The target is a colicin D C-terminal domain-containing protein from Duganella, and the starting design is a 112-residue nanobody. All structures and effects on binding here are computed estimates, not measurements.

Target sequence: MNTGYRWMHFRMKRLQHTFRHARNFGVLGTSNKNTLAAFRRALLAHIASPHTTVLEGYYRNRPVTHFIDLRSGLNVMRGADGYYLSGWRLNERQFGCLLNSGRVGGAKS

Starting nanobody: EVQLVESGGGLVQAGGSLRLSCVASGIGASVNNMAWYRQPPGNERDWVATIRGSVTVYADSVKGRFTVSRDNAKNTLYLQMNSLEPEDTATYYCWDIDKSIWGQGTLVTVSS

A model of the two together, with the target as the first chain:
């Protein structure tokens, strides 16, 4: 698998806003400098992993790249601008919708 | 508390078939979001298959040969293994994705 496209940039506000999902990635505790750094590292490790599948699709109405671990349903989304958007372990309905149509979120999922 | 118990392992010749079972028991037990893993001797656990709701996905090495199914009335997950190869020799585990609970495993030995 080519890993040259398995990269992502971060905006701190986005990382802080999505920290509510950090435990899905093994990062415990409250949001602070150290746990945000750990969360960023876990997100980067996830998209770099050979166990994740890269799928082009949508989050609601936004085109995104999904980095989905098919084994567990853990997904990370990168926007078209190359920046981290969000990530969490998809529920069964979201997982099915992603695999069927490439879409997560909104009324269409 | 929920417990998972695998069964159905054994010795089988290459080319043969075997069906594994994983029974979930206890309050709150379900088999809706489950995975099968296997641990070959001397190696780490490898993912085999995942079933989440109506969607099933397989590792490339078992696709076409293994099938995951479930019986919700019995809280039982199954792994049907066909066209077995010596490389399929491993201890097989079921895993509850939502609860992060592993079974104790069942040994499958495939002889050439």
């Amino acid at each position: 698998m080519n890993t040259g496209y398995r990269w992502m940039h971060f905006r701190m506000k986005r990382l802080q806003h999505t920290f509510r999902h950090a435990r899905n990635f093994g990062v415990l505790g409250t949001s602070n400098k150290n746990t945000l750094a750990a969360f960023r590292r876990a997100l980067l490790a996830h998209i770099a992993s050979p166990h994740t599948t890269v799928l082009e699709g949508y989050y609601r109405n936004r085109p995104v790249t999904h980095f989905i671990d098919l084994r567990s349903g853990l997904n990370v989304m990168r926007g078209a601008d190359g920046y981290y958007l969000s990530g969490w372990r998809l529920n069964e309905r979201q997982f099915g919708c992603l695999l069927n149509s490439g879409r997560v979120g909104g009324a269409k999922s | 508390e929920v417990q998972l118990v695998e069964s159905g392992g054994g010795l089988v010749q290459a080319g043969g078939s075997l069906r594994l079972s994983c029974v979930a028991s206890g309050i709150g037990a379900s088999v809706n979001n489950m995975a099968w893993y296997r641990q070959p001797p001397g190696n780490e656990r490898d993912w085999v298959a995942t079933i989440r709701g109506s969607v099933t996905v397989y590792a490339d090495s078992v696709k076409g040969r293994f099938t995951v199914s479930r019986d919700n009335a019995k809280n039982t997950l199954y792994l049907q293994m066909n066209s077995l190869e010596p490389e399929d020799t491993a201890t097989y585990y079921c895993w509850d994705i939502d609860k992060s609970i592993w079974g104790q495993g069942t040994l499958v030995t495939v002889s050439s």

Numbering runs sequentially along each chain, without an antibody scheme. The nanobody sits across the target's L70–S72 loop and the stretch from L90 into the helix bearing E92 and F95. Its framework residue W47 rests on target L70 and R71, CDR1 reaches E92, and CDR2 spans both patches. Each trial mutates the working design, the best nanobody so far.

## Trial 1: V31T, N32K, K99R

In CDR1, N32 hydrogen-bonds to target E92, while V31 and CDR3's K99 make no steady contact. Claim: this variant binds better than the working design. Agree or disagree?

Prediction: Disagree; it binds worse, with no reliable pose. Lysine could complement glutamate's charge, but may be too long to replace asparagine here.

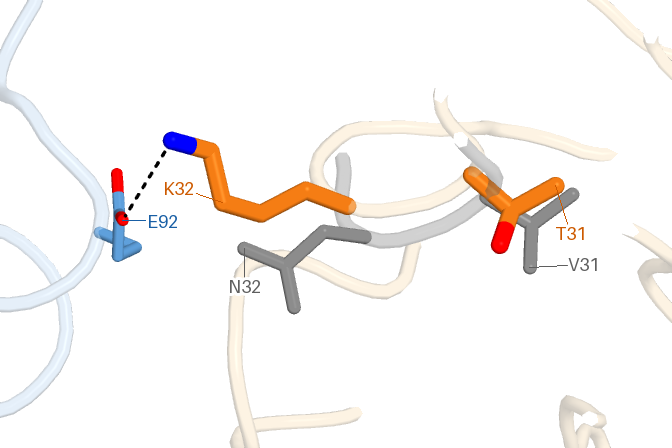
N32K and V31T near target E92, with old side chains gray, new ones orange and target residues blue. Here and below, any dashes link polar atoms that lie close in one sampled model; the text goes by what most predictions agree on, which may be fewer bonds.

## Trial 2: N33H, I97V

N33 in CDR1 grazes target E92, and I97 in CDR3 grazes target R71, S72 and R89. Does binding drop?

Prediction: Yes, it drops. The placement becomes uncertain, and such faint original contacts do not explain why.

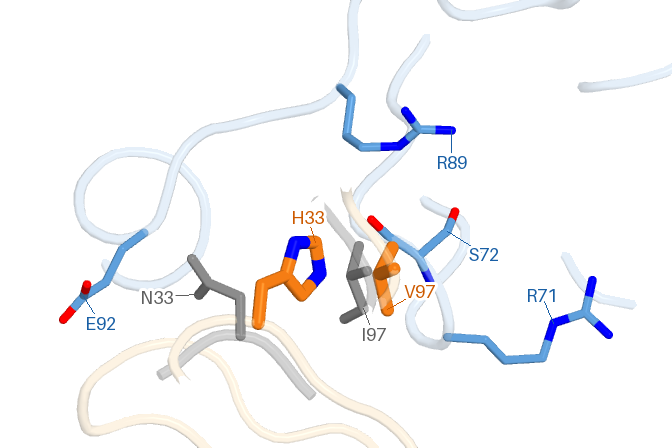
I97V and N33H beside target R71, S72, R89 and E92.

## Trial 3: G53A

G53 in CDR2 just brushes target E92. Does alanine bring stronger binding?

Prediction: No, binding weakens, and no convincing pose emerges. The loop may need glycine's backbone freedom or lack room for a methyl group.

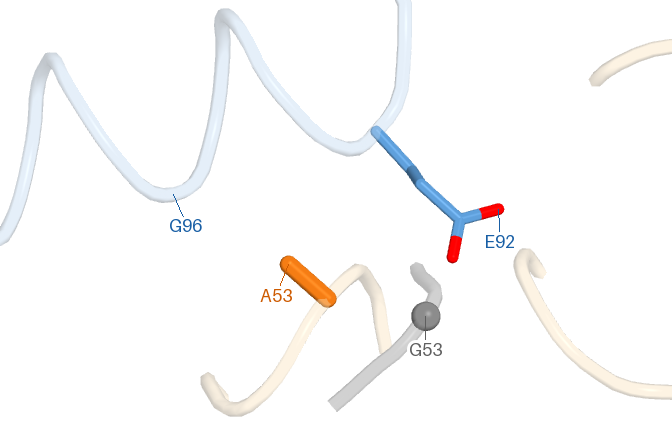
G53A near target E92 and G96.

## Trial 4: R52S, V55Y, I97V

In CDR2, R52 hydrogen-bonds to the target's L90 backbone and joins V55 against target F95; I97 is peripheral. Are these mutations harmful or helpful?

Prediction: Very harmful, leaving the pose unresolved. Serine is probably too short to take over arginine's contacts.

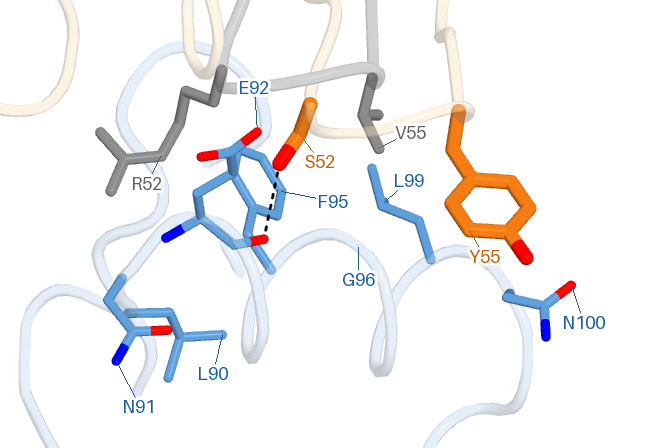
R52S and V55Y facing target L90, E92, F95 and L99.

## Trial 5: R52Q, I97Y

Again the mutations replace R52, which touches target L90 and F95, and the lightly engaged I97. What affinity change is expected?

Prediction: A large decrease, without a dependable pose. Glutamine may cover F95 poorly, or tyrosine may crowd the interface edge.

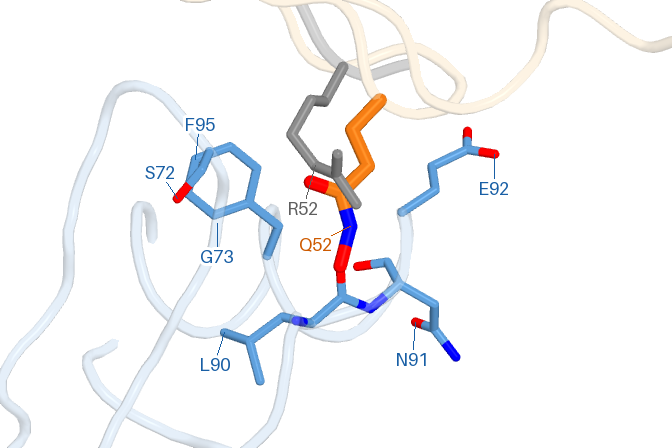
R52Q near target S72, L90 and F95.

## Trial 6: N33H, R52Y, V55Q

N33 skims target E92, R52 bonds to the L90 backbone, and both R52 and V55 lean on F95. Claim: this variant is the better binder. Agree or disagree?

Prediction: Agree, it binds better and becomes the working design. H33 hydrogen-bonds to and packs against target E92. Y52 keeps the L90 bond while lying against N91, E92 and F95, and Q55 extends over F95, G96 and L99. Broader coverage of the helix probably helps, though the credit is shared.

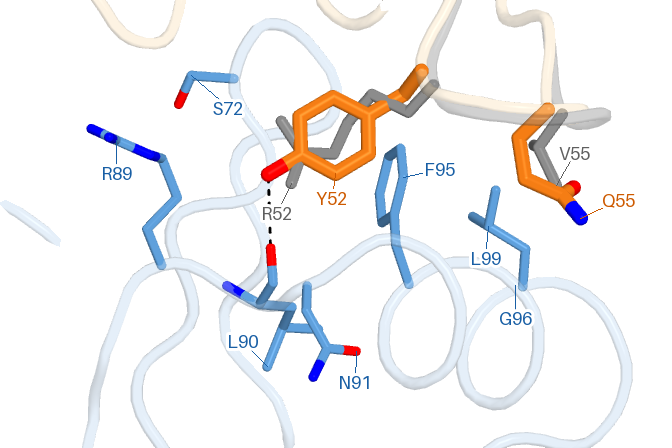
R52Y and V55Q against target L90, N91, F95, G96 and L99.

## Trial 7: Y52F, Q55I, I97F

Y52 bonds to the target's L90 backbone, Q55 covers the helix, and I97 now rests on target S72. Does binding drop?

Prediction: Yes, steeply, and the pose is in doubt. Phenylalanine lacks the hydroxyl that likely anchors Y52, although the other mutations may contribute.

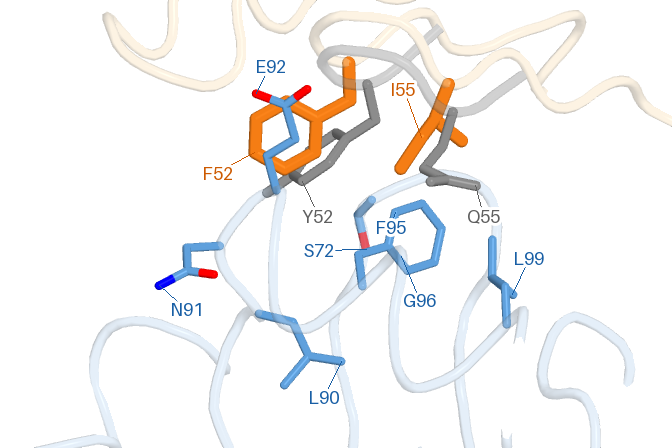
Y52F and Q55I near target L90, E92, F95 and L99.

## Trial 8: N32R, T50W, Q55H

N32 bonds to target E92, CDR2's T50 touches target R71 and bonds to its backbone, and Q55 lies along the helix. Does stronger binding result?

Prediction: No, binding weakens sharply, with no trustworthy placement. Tryptophan may not fit where threonine tucks against the target loop.

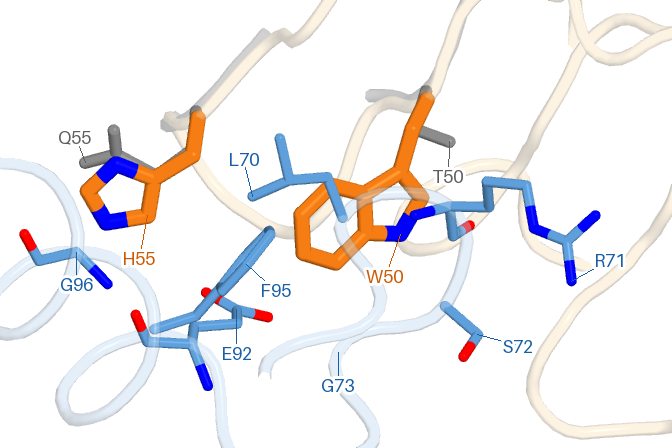
T50W and Q55H overlaid on the earlier design's pose, near target L70, R71 and F95.

## Trial 9: T50E, G53N, V57Y

T50 holds target R71, G53 borders E92, and CDR2's V57 nestles against L70 and F95. Harmful or helpful?

Prediction: Very harmful; the nanobody finds no clear pose. All the replacements add bulk, and glutamate cannot donate threonine's side-chain hydrogen bond, so poor fit is plausible.

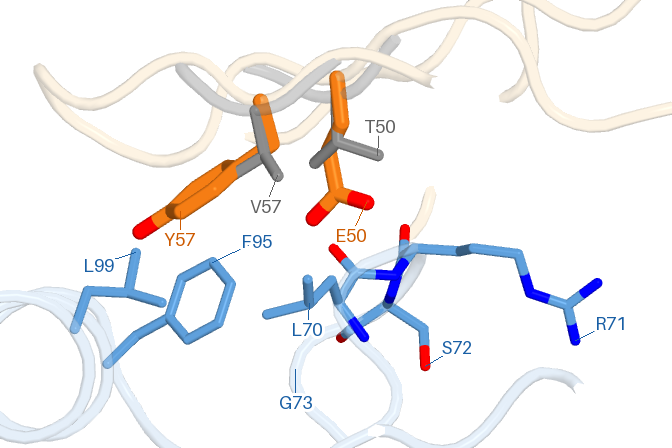
V57Y and T50E overlaid on the earlier design's pose, near target L70, R71 and F95.

## Trial 10: H33N, Y52R, Q55I

H33 engages target E92, Y52 spans L90 to F95, and Q55 reaches L99. What affinity change is expected?

Prediction: A large decrease. N33 still bonds to target E92, and R52 bonds to the S72 and L90 backbones, but packing on N91, E92 and L99 disappears. Hydrogen bonds apparently cannot replace that close fit.

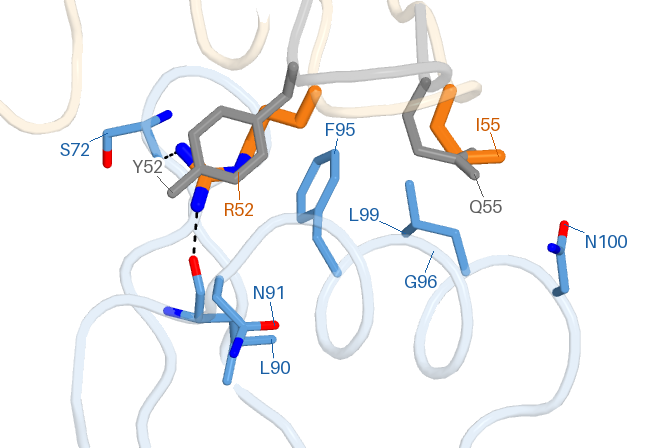
Y52R and Q55I beside target S72, L90, F95 and G96.

## Trial 11: N32D, T50I, Q55F

N32 and T50 hydrogen-bond to target E92 and R71 respectively, while Q55 meets the helix. Claim: this variant binds better. Agree or disagree?

Prediction: Disagree; it binds far worse, with an uncertain pose. Aspartate could repel E92, and isoleucine removes threonine's hydroxyl.

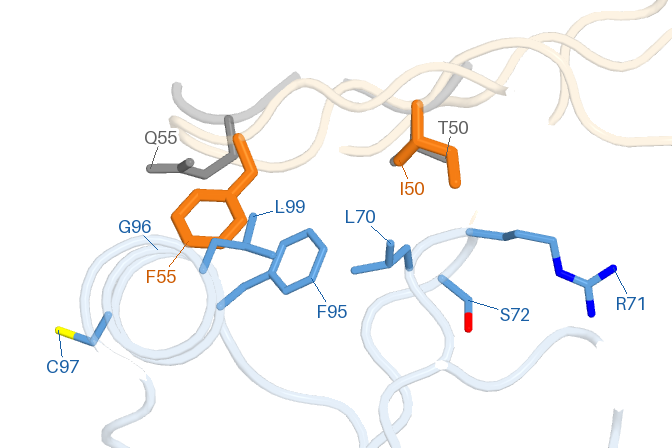
Q55F and T50I overlaid on the earlier design's pose, near target R71, F95 and L99.

## Trial 12: G53N, Q55Y, I97V

G53 sits beside target E92, Q55 on F95, G96 and L99, and I97 on S72. Does binding drop?

Prediction: Yes, heavily, and no firm pose remains. Losing glycine may again be costly, or tyrosine may be too bulky against the helix.

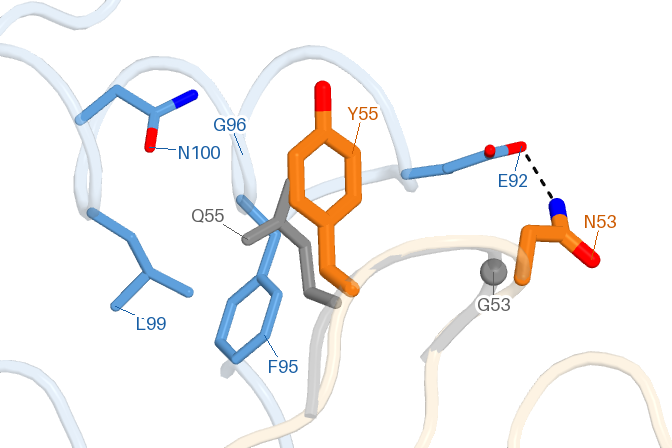
Q55Y and G53N near target E92, F95, G96 and L99.

## Trial 13: Q55L

Q55 lies across target F95, G96 and L99. Does leucine bring stronger binding?

Prediction: Yes, stronger binding results, and L55 is carried forward. It touches the same residues, although V57 loses contact with target F95. A nonpolar side chain of similar reach plausibly suits this greasy patch.

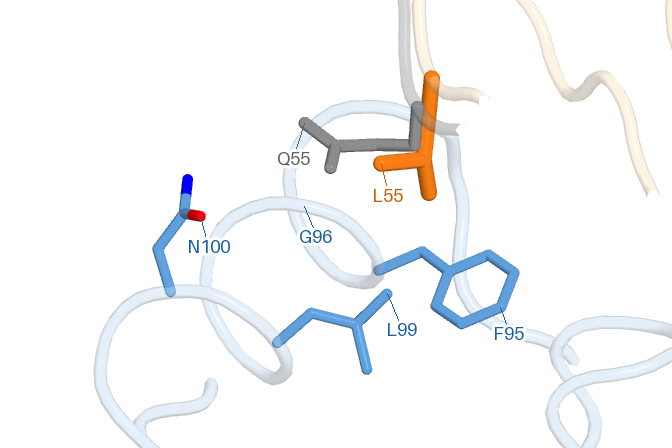
Q55L against target F95, G96 and L99.

## Trial 14: V31L, S100K

Neither V31 in CDR1 nor S100 in CDR3 consistently touches the target. Are these mutations harmful or helpful?

Prediction: Helpful, and both join the working design. Neither new residue makes steady contact either, so the gain has no direct explanation at the interface.

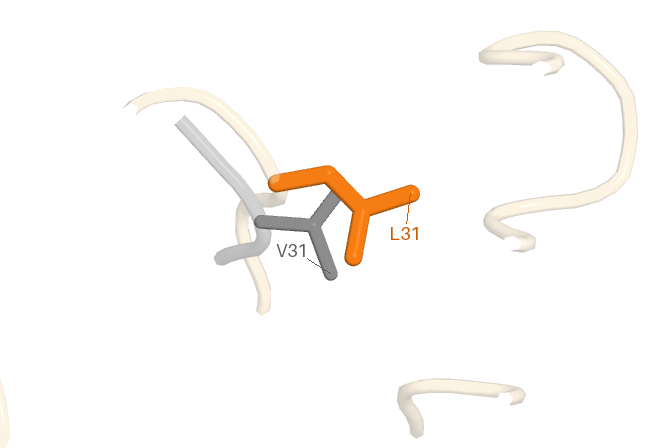
V31L, with no target residue close enough to draw.

## Trial 15: A35V, L55Q, I97V

A35 in CDR1 has no steady contact, L55 rests on target F95 and L99, and I97 touches S72 and R89, bonding to the latter through its backbone. What affinity change is expected?

Prediction: An increase, and all three are kept. V35 meets target R71, Q55 covers F95 and G96, and V97 retreats to glancing contact. H33 shifts from target E92 to S72 and the R71 backbone, N32 bonds to E92, and T50 releases the R71 backbone. Since leucine alone was favored at 55, the benefit probably comes from V35 or the combined rearrangement.

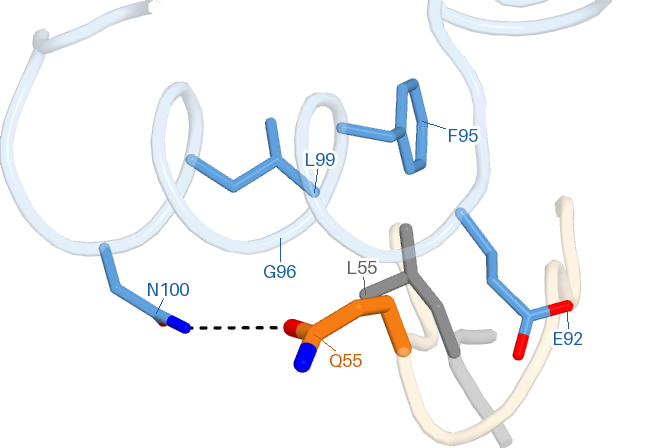
L55Q beside target F95, G96 and L99.

## Trial 16: T50Y, Y52T, V57W

T50 now bonds to the target's L70 backbone, Y52 to the L90 and E92 backbones, and V57 touches L70 and F95. Claim: this variant binds better. Agree or disagree?

Prediction: Disagree; it binds far worse, without a credible pose. Large rings probably crowd positions 50 and 57, while threonine leaves a gap at 52.

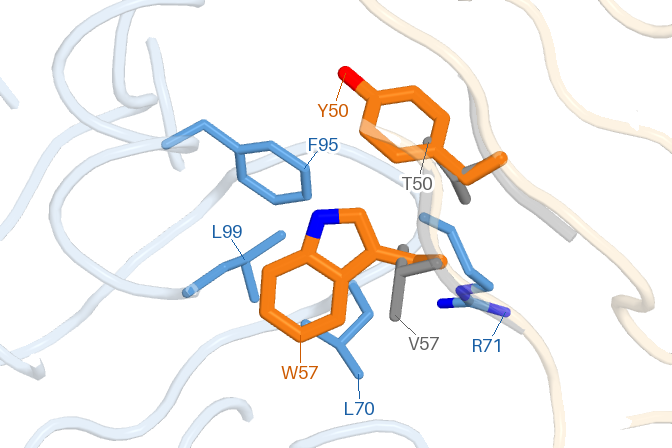
V57W and T50Y overlaid on the earlier design's pose, near target L70, R71 and F95.

## Trial 17: V35S, V57I

V35 supports target R71, and V57 bridges L70 and F95. Does binding drop?

Prediction: Yes, substantially. I57 additionally reaches target L99, but S35 only skims R71, and the nanobody's H33 and Y37 lose their R71 contacts. Binder K100 also approaches the like-charged target R89. Looser packing around R71 may outweigh the gains.

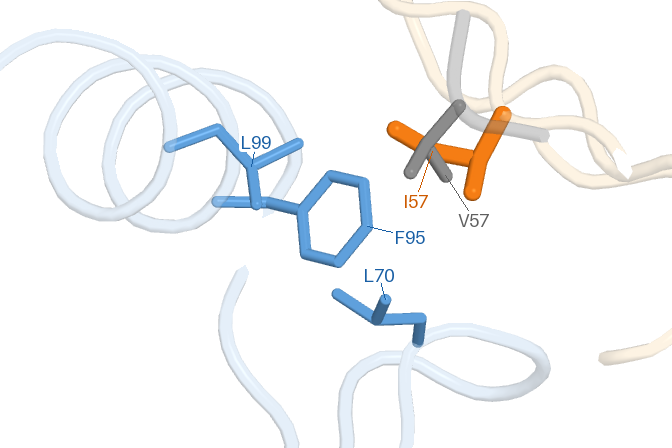
V57I against target L70, F95 and L99.

## Trial 18: H33Q, V97I, D98T

H33 bonds to target R89 and the R71 backbone, V97 is peripheral, and CDR3's D98 forms a salt bridge with R89. Does stronger binding result?

Prediction: No, binding weakens greatly. Q33 bonds to target R89 and E92 and I97 stays marginal, but neutral T98 loses the salt bridge, a likely cost. The N32 bond to E92 and V35's packing on R71 also vanish.

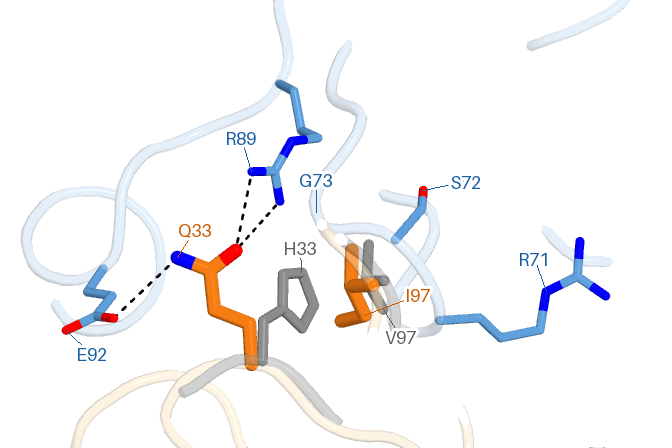
H33Q and V97I near target R71, S72, R89 and E92.

## Trial 19: H33N, Y52W

H33 links target R71, S72 and R89, while Y52 fits along L90, N91, E92 and F95. Harmful or helpful?

Prediction: Very harmful, with no settled pose. Asparagine may fall short of histidine's partners, and tryptophan cannot reproduce tyrosine's shape and hydroxyl.

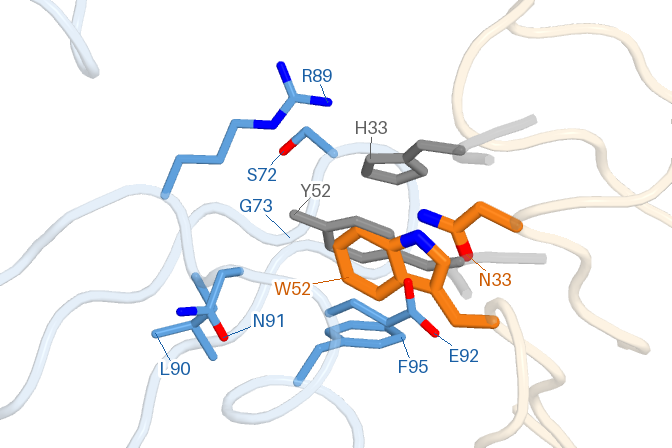
Y52W and H33N near target S72, R89, L90, E92 and F95.

## What this target wants

The best design comes from trial 15 and carries V31L, N33H, A35V, R52Y, V55Q, I97V and S100K. Its interface is confidently modelled, and it is predicted to bind far better than the starting nanobody.

Final nanobody: EVQLVESGGGLVQAGGSLRLSCVASGIGASLNHMVWYRQPPGNERDWVATIYGSQTVYADSVKGRFTVSRDNAKNTLYLQMNSLEPEDTATYYCWDVDKKIWGQGTLVTVSS

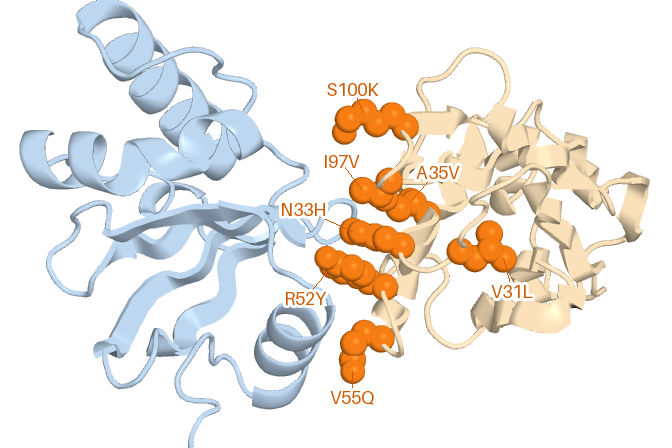
The final complex, with the target pale blue, the nanobody pale orange and side chains that differ from the start as orange spheres.

Along the target's L90–L99 stretch, the predictions favor tyrosine at binder position 52, offering both a ring for packing and a hydroxyl for backbone bonding. They favor leucine or glutamine at 55 over F95, glycine at 53, and asparagine at 32 for E92.

Around target L70 and R71, they favor compact T50, V57 and V35, backed by framework Y37 and W47. H33 links that loop to target R89, which also pairs with the negative charge of D98.

The predictions argue against bulky rings at 50, 55 or 57, charge at 32, and giving up G53, Y52 or the D98 salt bridge. Most of these changes came in groups, so their individual effects remain inferences.